# Lecture Notes: A Nanobody on the Helix Face of a NEDD8-like Protein

## The target and its site

The target is NEDD8-like protein 2 from the amoeba *Dictyostelium*, a ubiquitin-like protein; the sequence shown may be only one domain of it. NEDD8 itself is a small protein that cells attach to other proteins as a regulatory tag.

Target sequence: MNINLQFHSTGKRTELNFDETDKIELIKNSIRIMEGINPQEQKLIFDGKVLKDTSTLKSCGIKDGSTISVLFEKSSNFLK

The binder is a nanobody, a single antibody domain that usually meets its target through three variable loops, CDR1, CDR2 and CDR3, with the framework supporting them.

Starting binder sequence: QVQLQESGGGLVQAGGSLRLSCAASGSVSRINGAGWYRQAPGKQREFVAISQEGGNDYAGSVKGRFTISRDNAKNTVYLQMNSLEPEDTAVYYCNVYVETSLYWGQGTQVTVSA

Structure prediction before any mutation:
């Protein structure tokens, strides 16, 4: 499924592809590749809730075309 | 606009080694980051290794046995897998970050027999 990441600090929007059975932690590792931010410093929000690393996309109610908000808890040095 | 092709998978006996390749083709200006992941039958896809500007990192279960590397001249990412165990049996996927986009490969099967 295709999902949209909306980065709060930069306004950047990126489309990524995952399986519904993938865990949230896999999204955070993909963000680490793109932005260089450790997963522990990432907060993913969907439907007003902070997503748990061990949850699957399916269990969070994430579907094709869903948008997940991404926040970083560190300084702007992680912005690109 | 970028296509990824994994290769190097196959059948190997426990204790053996394999080197996986993930070749990027198309409009590849530069690989800025890459990762390897695996999915065993009936399980969720899990992180294996990551290579990025800040360095490399590995899942605890493969640390010391697997090595991620990149050859930017060939636009190829590698995973050297040593001391393979039956529990390493999975489909292995790569992804790469090029400019503003993240691309996934289609996967390559690795089977480790006792």
């Amino acid at each position: 499924m295709n999902i949209n990441l909306q980065f709060h600090s930069t306004g950047k929007r990126t489309e990524l592809n995952f399986d519904e059975t993938d865990k949230i932690e896999l999204i955070k590792n993909s963000i680490r590749i793109m932005e260089g931010i450790n997963p522990q410093e990432q907060k993913l929000i969907f439907d007003g809730k902070v997503l748990k690393d061990t949850s699957t996309l399916k269990s969070c109610g994430i579907k094709d075309g869903s948008t997940i908000s991404v926040l970083f808890e560190k300084s702007s040095n992680f912005l690109k | 606009q970028v296509q990824l092709q994994e290769s190097g998978g196959g059948l190997v006996q426990a204790g053996g080694s394999l080197r996986l390749s993930c070749a990027a083709s198309g409009s590849v200006s530069r690989i800025n980051g890459a990762g390897w992941y695996r999915q065993a039958p009936g399980k969720q896809r899990e992180f294996v290794a990551i290579s990025q500007e800040g360095g490399n990192d590995y899942a605890g279960s493969v640390k010391g046995r697997f090595t991620i590397s990149r050859d930017n001249a060939k636009n190829t990412v590698y995973l050297q897998m040593n001391s393979l165990e039956p529990e390493d049996t999975a489909v292995y996927y790569c992804n790469v970050y090029v400019e503003t986009s993240l691309y996934w490969g289609q996967g390559t099967q690795v089977t480790v027999s006792a």

Residues are numbered sequentially along each chain as shown, not by an antibody scheme. Every structure and every binding outcome in these notes is a computed prediction, and nothing has been measured. Whether any of these nanobodies binds in reality is unknown.

The site centres on one target helix, which presents Glu25, Leu26, Asn29, Ser30, Arg32, Ile33 and Met34. Leu16 joins from a neighbouring strand, and Asp22, Lys23 and Thr56 lie in loops. The surface is therefore mixed: greasy side chains at Leu16, Leu26, Ile33 and Met34, with polar and charged groups among them.

In the starting model, binder Ile50 (CDR2) and Tyr97 (CDR3) lie against target Ile33, and Tyr97 also reaches Met34. Binder Asp57 (CDR2) forms a salt bridge with target Arg32, while Leu102 (CDR3) meets Leu16. Framework residues help as well: Arg45 pairs with Asp22, and Trp104 hydrogen-bonds to the backbone of Asn17.

Each variant below is compared with the incumbent, the best design so far by prediction. A variant predicted to bind better takes over that role; otherwise the incumbent stays.

## CDR2 and CDR3 across Arg32 and Ile33

Binding verdict for Q52E plus L102F in the binder, as predicted: improved, by a large margin. Position 52 is in CDR2, where the old glutamine only grazes target Arg32, Ile33 and Gly36. The new glutamate forms a salt bridge with Arg32. In CDR3, Leu102 meets only Leu16, whereas Phe102 also covers Ser30, Ile33 and Met34. Framework Arg45 gains a salt bridge with Asp19. A likely reason is that negative charge suits Arg32 while a larger nonpolar ring suits the greasy patch, though the pair was tested together and the credit cannot be divided. Both mutations are carried forward.

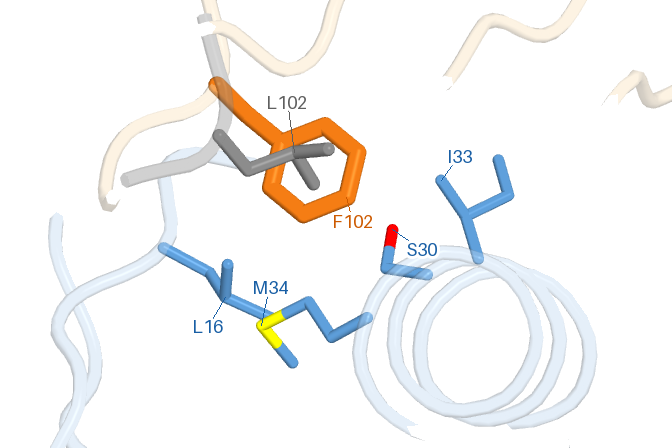
Close-up of L102F, with the old side chain in gray, the new one in orange, and target Leu16, Ser30, Ile33 and Met34 in blue. The close-ups each come from a single predicted structure, whose polar contacts are dashed; only those that persist from model to model count as bonds in the text.

Predicted affinity for G33T with F102L: a large decline from the incumbent. Gly33 in CDR1 sits lightly beside target Ile33, and Phe102 spans Leu16, Ser30, Ile33 and Met34. In the variant, neither new side chain has a placement the model can trust, so there are no new contacts to read. One plausible inference is that any side chain is bulkier than glycine and may crowd this spot. The return to leucine at 102 could contribute too. The incumbent keeps Gly33 and Phe102.

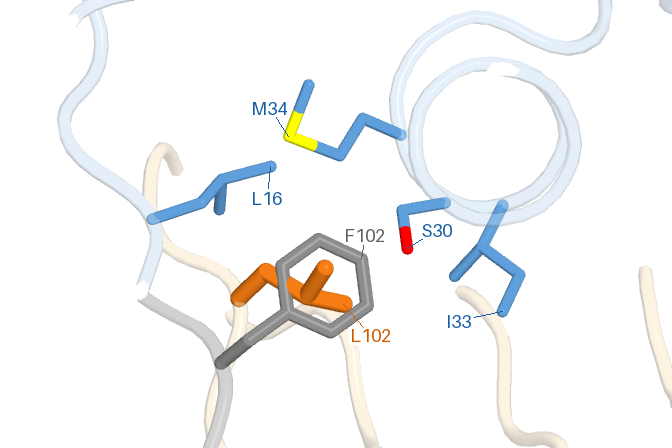
Close-up of F102L, with target Leu16, Ser30, Ile33 and Met34.

## The CDR2 floor and its neighbours

G33I and I50L vs. the incumbent: the predicted advantage goes to the incumbent, and it is large. Binder Ile50, in CDR2, rests against target Arg32 and Ile33, with Gly33 of CDR1 close by. The model cannot place either replacement reliably. Leucine is as greasy as isoleucine and about the same size, so lost polarity or bulk at position 50 does not account for the drop. Added bulk at position 33 may, but the pairing leaves that open. The incumbent is unchanged.

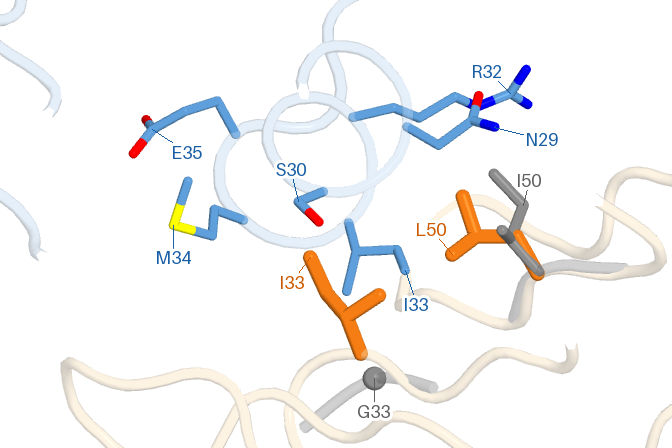
Close-up of I50L and G33I, laid onto the earlier design's pose, with target Asn29, Ser30, Arg32, Ile33, Met34 and Glu35.

With the incumbent as the baseline, I50F plus Y97F is predicted to lower affinity for the target, and by a lot. Ile50 lies on Arg32 and Ile33, while Tyr97 in CDR3 covers Ile33 and Met34. Both phenylalanines come out without a dependable position. Y97F removes only a hydroxyl, and I50F swaps a compact side chain for a broad ring. Either could hurt, and the model does not show which does. Ile50 and Tyr97 remain.

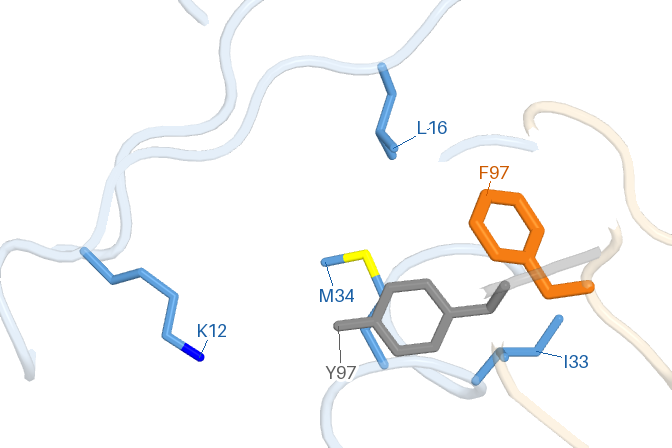
Close-up of Y97F, with target Lys12, Leu16, Ile33 and Met34.

As for A34W with S51V, the binder is predicted to end up binding much worse. Ala34, in CDR1, touches target Ile33 only lightly, and Ser51, in CDR2, has no lasting contact with the target. Neither tryptophan nor valine is placed with confidence. The likelier problem is tryptophan, whose large ring system replaces one of the smallest side chains in a close-packed region, but S51V is not ruled out. Both original residues stay.

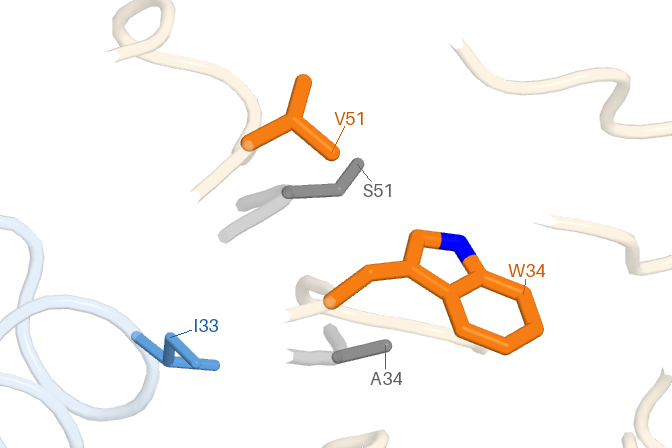
Close-up of A34W and S51V, with target Ile33.

## Position 102 and its partners

Against the incumbent, the T100V and F102M variant is predicted to lose on affinity, heavily. Here both CDR3 changes can be examined. Thr100 has no lasting target contact, and Val100 has none either. Met102 meets the same four target residues as Phe102: Leu16, Ser30, Ile33 and Met34. The contacts therefore do not explain the fall. Methionine is greasy but not aromatic, so losing the ring is one possible reason. Thr100 and Phe102 are kept.

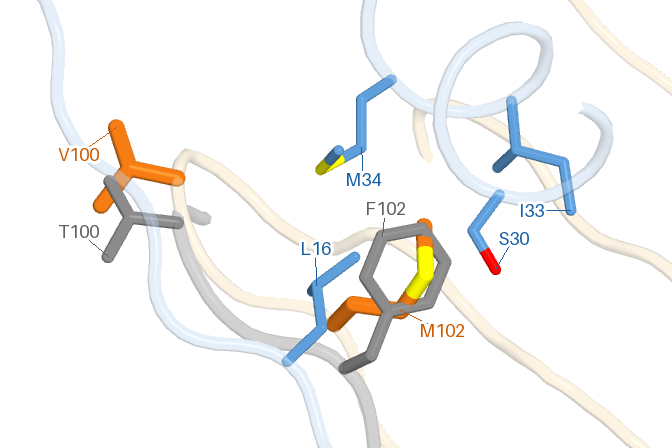
Close-up of F102M and T100V, with target Leu16, Ser30, Ile33 and Met34.

Predicted binding verdict for E52L plus F102L in the binder: worsened, by a wide margin. Glu52 holds a salt bridge with target Arg32. Leu52 rests against Arg32 and Ile33 instead, which trades a charge pair for nonpolar contact. Leu102 still reaches Leu16, Ser30 and Ile33 but no longer Met34. Elsewhere, Trp104 gains contact with Leu26, while Arg45 loses its salt bridge with Asp19. The loss of negative charge opposite Arg32 is a reasonable inference, with the smaller side chain at 102 as a possible partner in the decline. Glu52 and Phe102 stay.

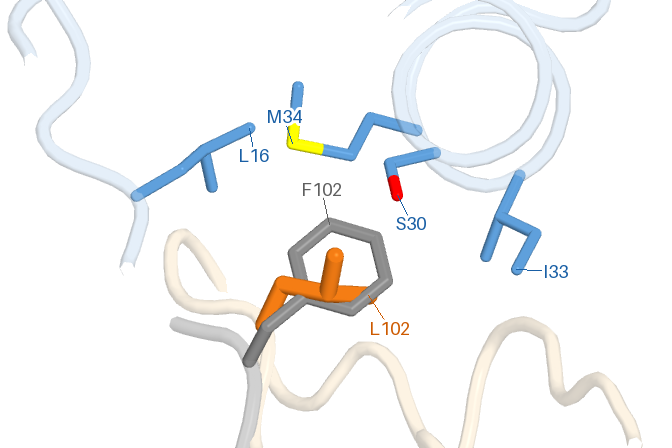
Close-up of F102L, with target Leu16, Ser30, Ile33 and Met34.

Predicted affinity for G35R with F102L: again a large decline from the incumbent. Gly35 belongs to CDR1 and lies lightly beside target Ile33. The variant puts a long, positively charged arginine there and shortens the CDR3 contact residue, and the model is unsure where either ends up. A charged group next to nonpolar Ile33 is a poor chemical match, which may explain part of the result. F102L arrives at the same time, so the share of each is unknown. Neither mutation is kept.

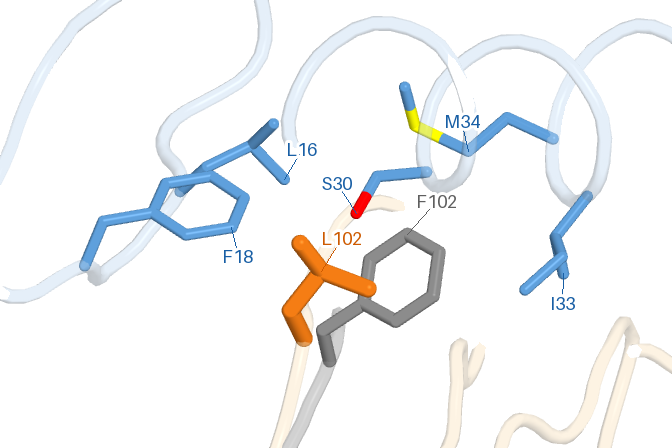
Close-up of F102L, laid onto the earlier design's pose, with target Leu16, Phe18, Ser30, Ile33 and Met34.

## CDR1 over the helix

A34T and G35M vs. the incumbent: the advantage is predicted to go to the variant, by a plain margin. Thr34 touches target Ile33 as lightly as Ala34 did. Position 35 changes much more: glycine only brushed Ile33, while Met35 lies against Leu26, Asn29 and Ile33. Framework Tyr37 gains a hydrogen bond to Asn29, and Trp104 now contacts Leu26. There are costs, since Arg45 gives up its salt bridge with Asp19 and its contact with Leu26, and Asp57 loses packing against Arg32. Methionine's long nonpolar side chain probably suits the greasy part of the helix, but A34T was not tested separately. Both mutations join the incumbent.

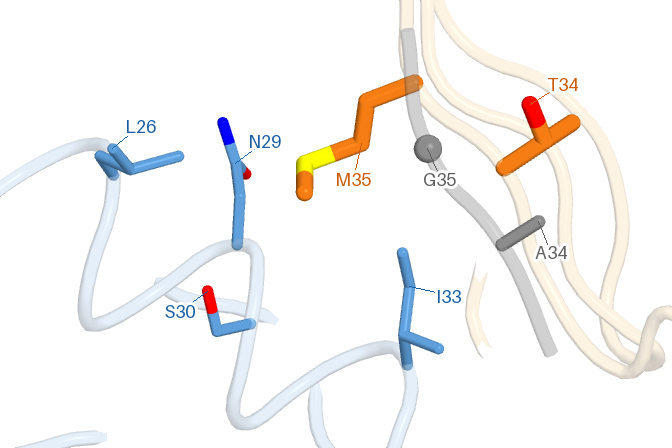
Close-up of G35M and A34T, with target Leu26, Asn29, Ser30 and Ile33.

With this new incumbent as the baseline, G33F plus D57E is predicted to lower affinity for the target by a large margin. Gly33 sits close to target Ile33, and Asp57 in CDR2 forms a salt bridge with Arg32. Glutamate has the same charge as aspartate but is longer, so charge alone cannot explain the loss. The model gives no reliable position for either new side chain. Crowding by phenylalanine at 33 is a plausible cause, and a poorer fit at 57 remains possible. Gly33 and Asp57 stay.

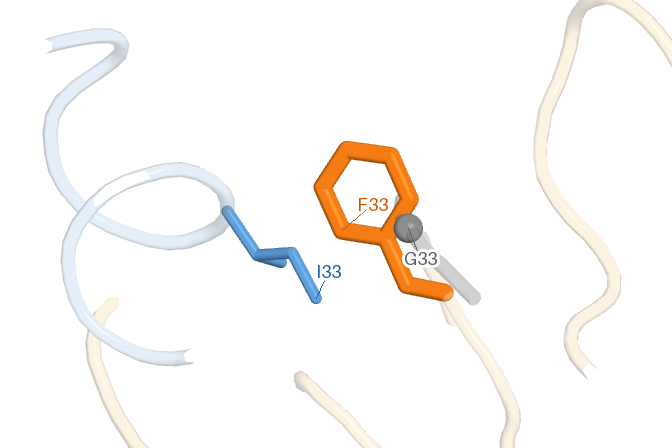
Close-up of G33F, with target Ile33.

## Three loops around Ile33

As for I50Q with Y97I, the binder is predicted to end up binding far worse. In the current incumbent, Ile50 rests against target Asn29, Arg32 and Ile33, while Tyr97 covers Ile33 and Met34. Neither replacement settles into a pose worth trusting. Glutamine brings a polar group to a largely nonpolar contact with Ile33, and that mismatch is a fair inference. Y97I also removes an aromatic ring, so the blame cannot be assigned to one position. The incumbent keeps both residues.

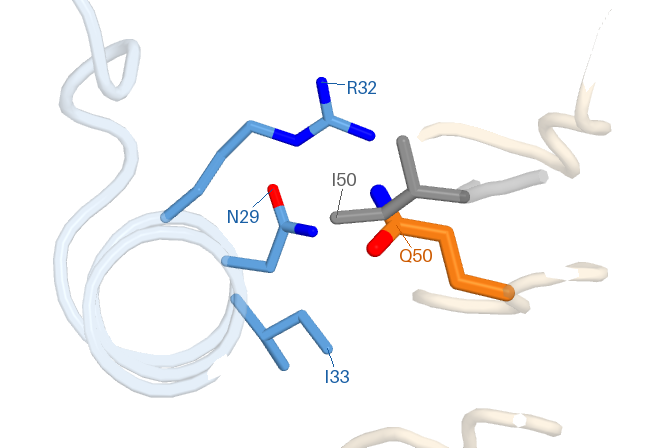
Close-up of I50Q, with target Asn29, Arg32 and Ile33.

Against the incumbent, the G33D and Y97R variant is predicted to lose on affinity by a wide margin. This time the new side chains can be placed. Asp33 lies against target Ile33, where glycine made only light contact. Arg97 keeps Ile33 but loses Met34. Met35 no longer reaches Leu26, and Ile50 no longer reaches Asn29. The side chain of Trp104 gains a hydrogen bond to the backbone of Asn17, which does not rescue the prediction. Two charged groups beside a nonpolar isoleucine probably fit badly. Gly33 and Tyr97 are retained.

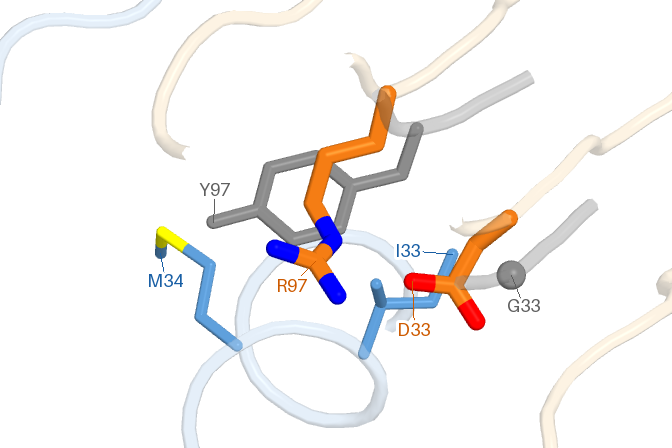
Close-up of Y97R and G33D, with target Ile33 and Met34.

Predicted binding verdict for Y97A plus F102M in the binder: worsened, plainly rather than drastically. Ala97 still meets target Ile33 and Met34, despite being far smaller than tyrosine. Met102 keeps Leu16, Ser30 and Ile33 but loses Met34, while Met35 picks up Ser30. The list of touched residues changes little, so it explains the decline only in part. Both mutations remove an aromatic ring, which may leave less surface covered. Tyr97 and Phe102 stay.

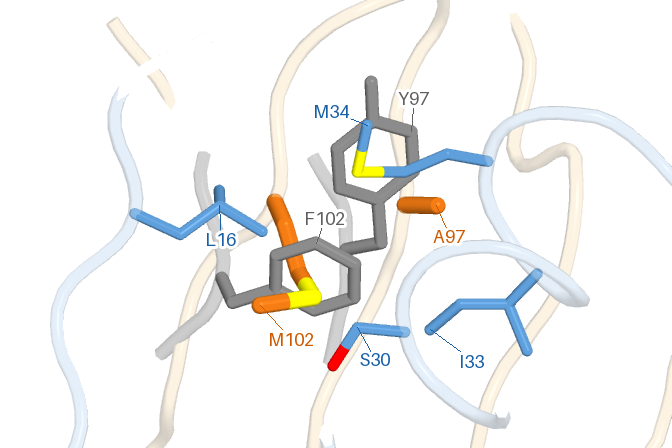
Close-up of F102M and Y97A, with target Leu16, Ser30, Ile33 and Met34.

Predicted affinity for T34W with M35W: a large decline from the incumbent. Thr34 only skims target Ile33, whereas Met35 covers Leu26, Asn29 and Ile33. Two neighbouring tryptophans leave CDR1 with no side-chain placement at these positions that the model trusts. Their combined bulk is the simplest inference, since tryptophan is largely nonpolar and would not be an obvious mismatch by polarity. Thr34 and Met35 remain.

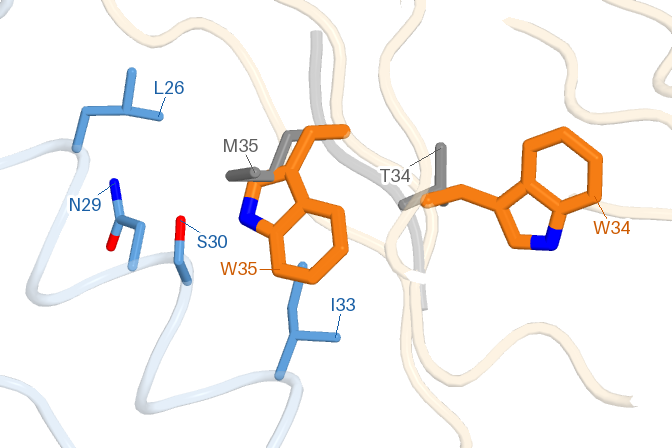
Close-up of M35W and T34W, laid onto the earlier design's pose, with target Leu26, Asn29, Ser30 and Ile33.

## The CDR3 contact surface

Y97V and F102H vs. the incumbent: the predicted advantage lies plainly with the incumbent. Val97 keeps target Ile33 but drops Met34. His102 meets Leu16 and Phe18, and its side chain hydrogen-bonds to Ser30 and to the backbone of Asn17. The backbone of Thr100 also gains a hydrogen bond to Thr14. Even so, the contacts with Ile33 and Met34 made by Phe102 are gone. The new polar contacts probably do not repay the lost nonpolar ones. The incumbent stands.

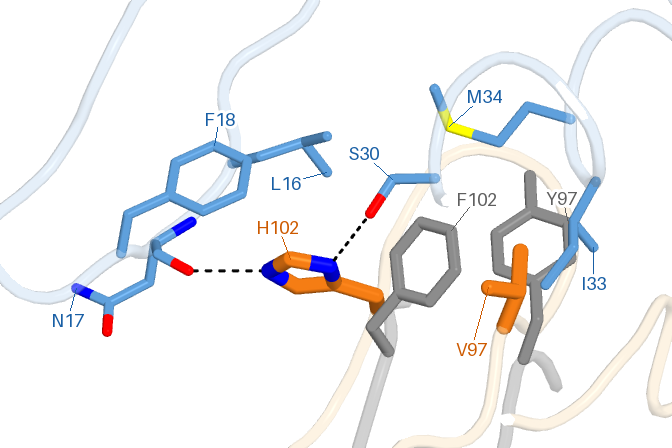
Close-up of F102H and Y97V, with target Leu16, Asn17, Phe18, Ser30, Ile33 and Met34.

With the incumbent as the baseline, I50W plus F102T is predicted to lower affinity for the target strongly. The first mutation enlarges the CDR2 contact with Asn29, Arg32 and Ile33; the second shrinks the CDR3 contact with Leu16, Ser30, Ile33 and Met34. The model cannot say with confidence where either new residue goes. Size is changed in opposite directions at two contact points, and that may disturb the fit at both. Ile50 and Phe102 are kept.

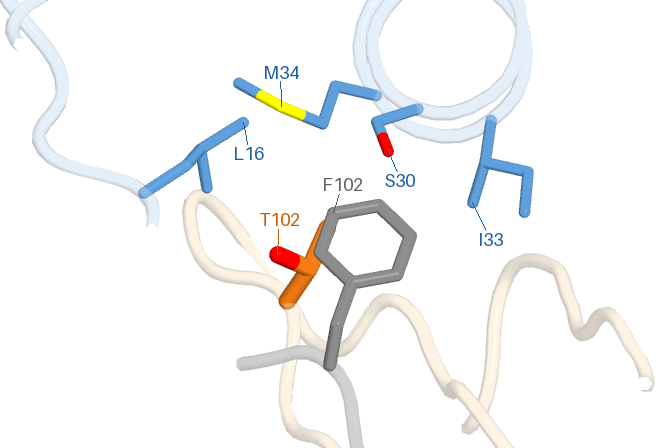
Close-up of F102T, with target Leu16, Ser30, Ile33 and Met34.

As for Y97R with F102K, the binder is predicted to end up binding much worse. Both aromatic CDR3 residues, which together cover Leu16, Ser30, Ile33 and Met34, give way to positively charged ones. No dependable position emerges for either. Placing two charges against a mainly greasy patch, with target Arg32 also nearby, is a likely source of trouble. Tyr97 and Phe102 remain.

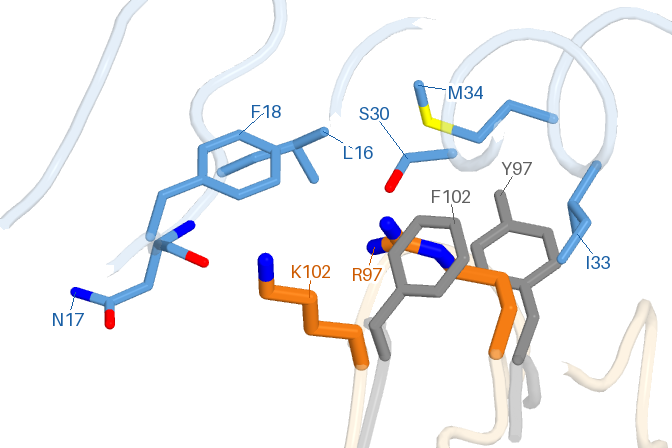
Close-up of F102K and Y97R, laid onto the earlier design's pose, with target Leu16, Asn17, Phe18, Ser30, Ile33 and Met34.

Against the incumbent, the E52Q and F102L variant is predicted to lose on affinity, again heavily. This pair restores the starting residues at both positions while keeping Thr34 and Met35. Glu52 contacts target Arg32 and Ile33 and forms a salt bridge with Arg32; Gln52 merely lies against Arg32. Leu102 keeps only Leu16 of the four residues that Phe102 covers. Lost charge pairing and lost nonpolar contact both fit the result, although the two effects remain unseparated. Glu52 and Phe102 are kept.

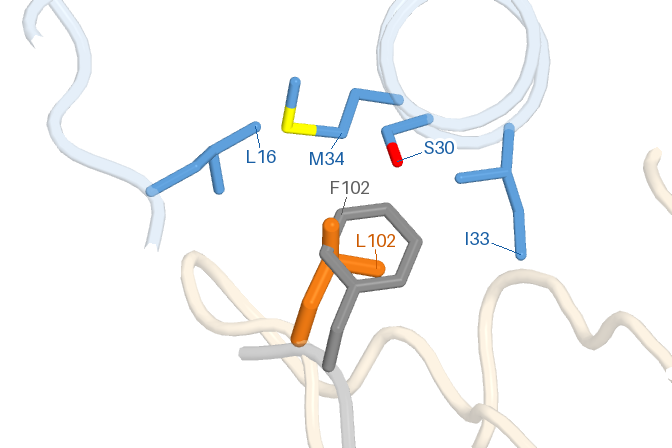
Close-up of F102L, with target Leu16, Ser30, Ile33 and Met34.

Predicted binding verdict for G33Q plus Y97N in the binder: worsened by a large margin. Gly33 sits lightly by target Ile33, and Tyr97 covers Ile33 and Met34. Both replacements are polar, and neither has a pose the model supports. Asparagine lacks tyrosine's ring, while glutamine adds bulk where there was none; either is a reasonable suspect. Gly33 and Tyr97 are retained.

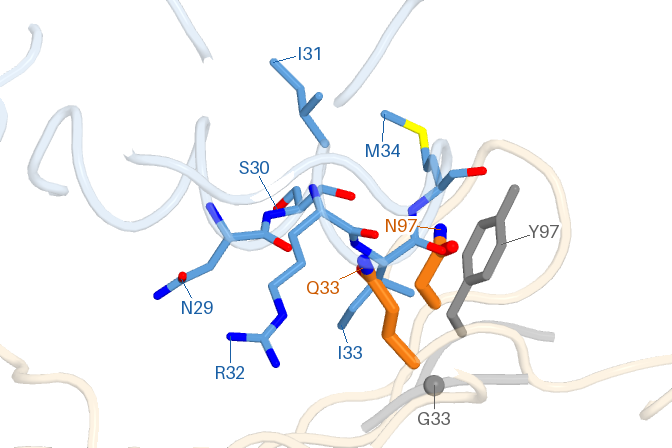
Close-up of Y97N and G33Q, laid onto the earlier design's pose, with target Asn29, Ser30, Ile31, Arg32, Ile33 and Met34.

## The whole interface and what this target wants

The overall best design carries A34T, G35M, Q52E and L102F. It is predicted to bind far better than the starting nanobody, and its modelled interface is moderately confident.

Best binder sequence: QVQLQESGGGLVQAGGSLRLSCAASGSVSRINGTMWYRQAPGKQREFVAISEEGGNDYAGSVKGRFTISRDNAKNTVYLQMNSLEPEDTAVYYCNVYVETSFYWGQGTQVTVSA

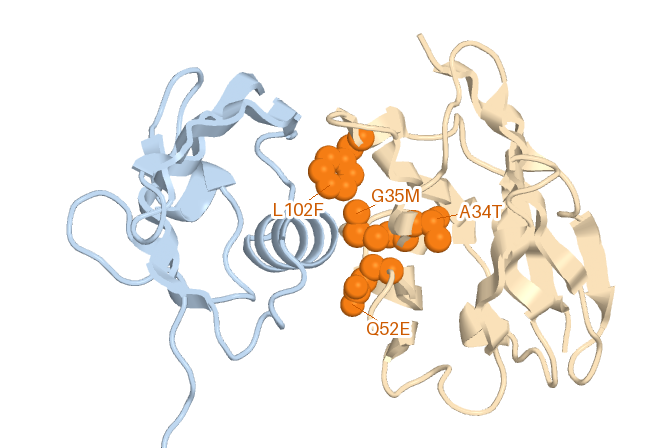
The whole final complex, with the target in pale blue, the binder in pale orange, and the side chains that differ from the start as orange spheres.

The predictions favor a binder that covers target Ile33 from several sides with nonpolar side chains and answers Arg32 with negative charge. At binder position 102, a large nonpolar aromatic ring is favored: phenylalanine spans Leu16, Ser30, Ile33 and Met34, and leucine, methionine, histidine, threonine and lysine all appear in variants predicted to be worse. At position 97, tyrosine is the residue to keep, since every variant that replaces it is predicted to decline, including the one with closely related phenylalanine. Position 50 favors isoleucine over leucine, phenylalanine, glutamine or tryptophan.

Position 52 favors glutamate, which can pair with Arg32 where glutamine and leucine cannot. Asp57 supports the same arginine, and its single tested replacement, glutamate, came with a predicted loss. In CDR1, methionine at 35 gives useful nonpolar cover over Leu26, Asn29 and Ile33, while threonine at 34 is compatible with it. Arginine at 35 and tryptophan at 34 or 35 are best avoided. Glycine at 33 looks worth preserving, as all five replacements, whether small, greasy, charged or polar, accompany large predicted losses.

These lessons keep one shared doubt: every variant changes two positions, so no single mutation is cleanly isolated. Framework residues Tyr37, Gln44, Phe47 and Trp104 also contribute modelled contacts, but they were never varied, so their preferences remain open.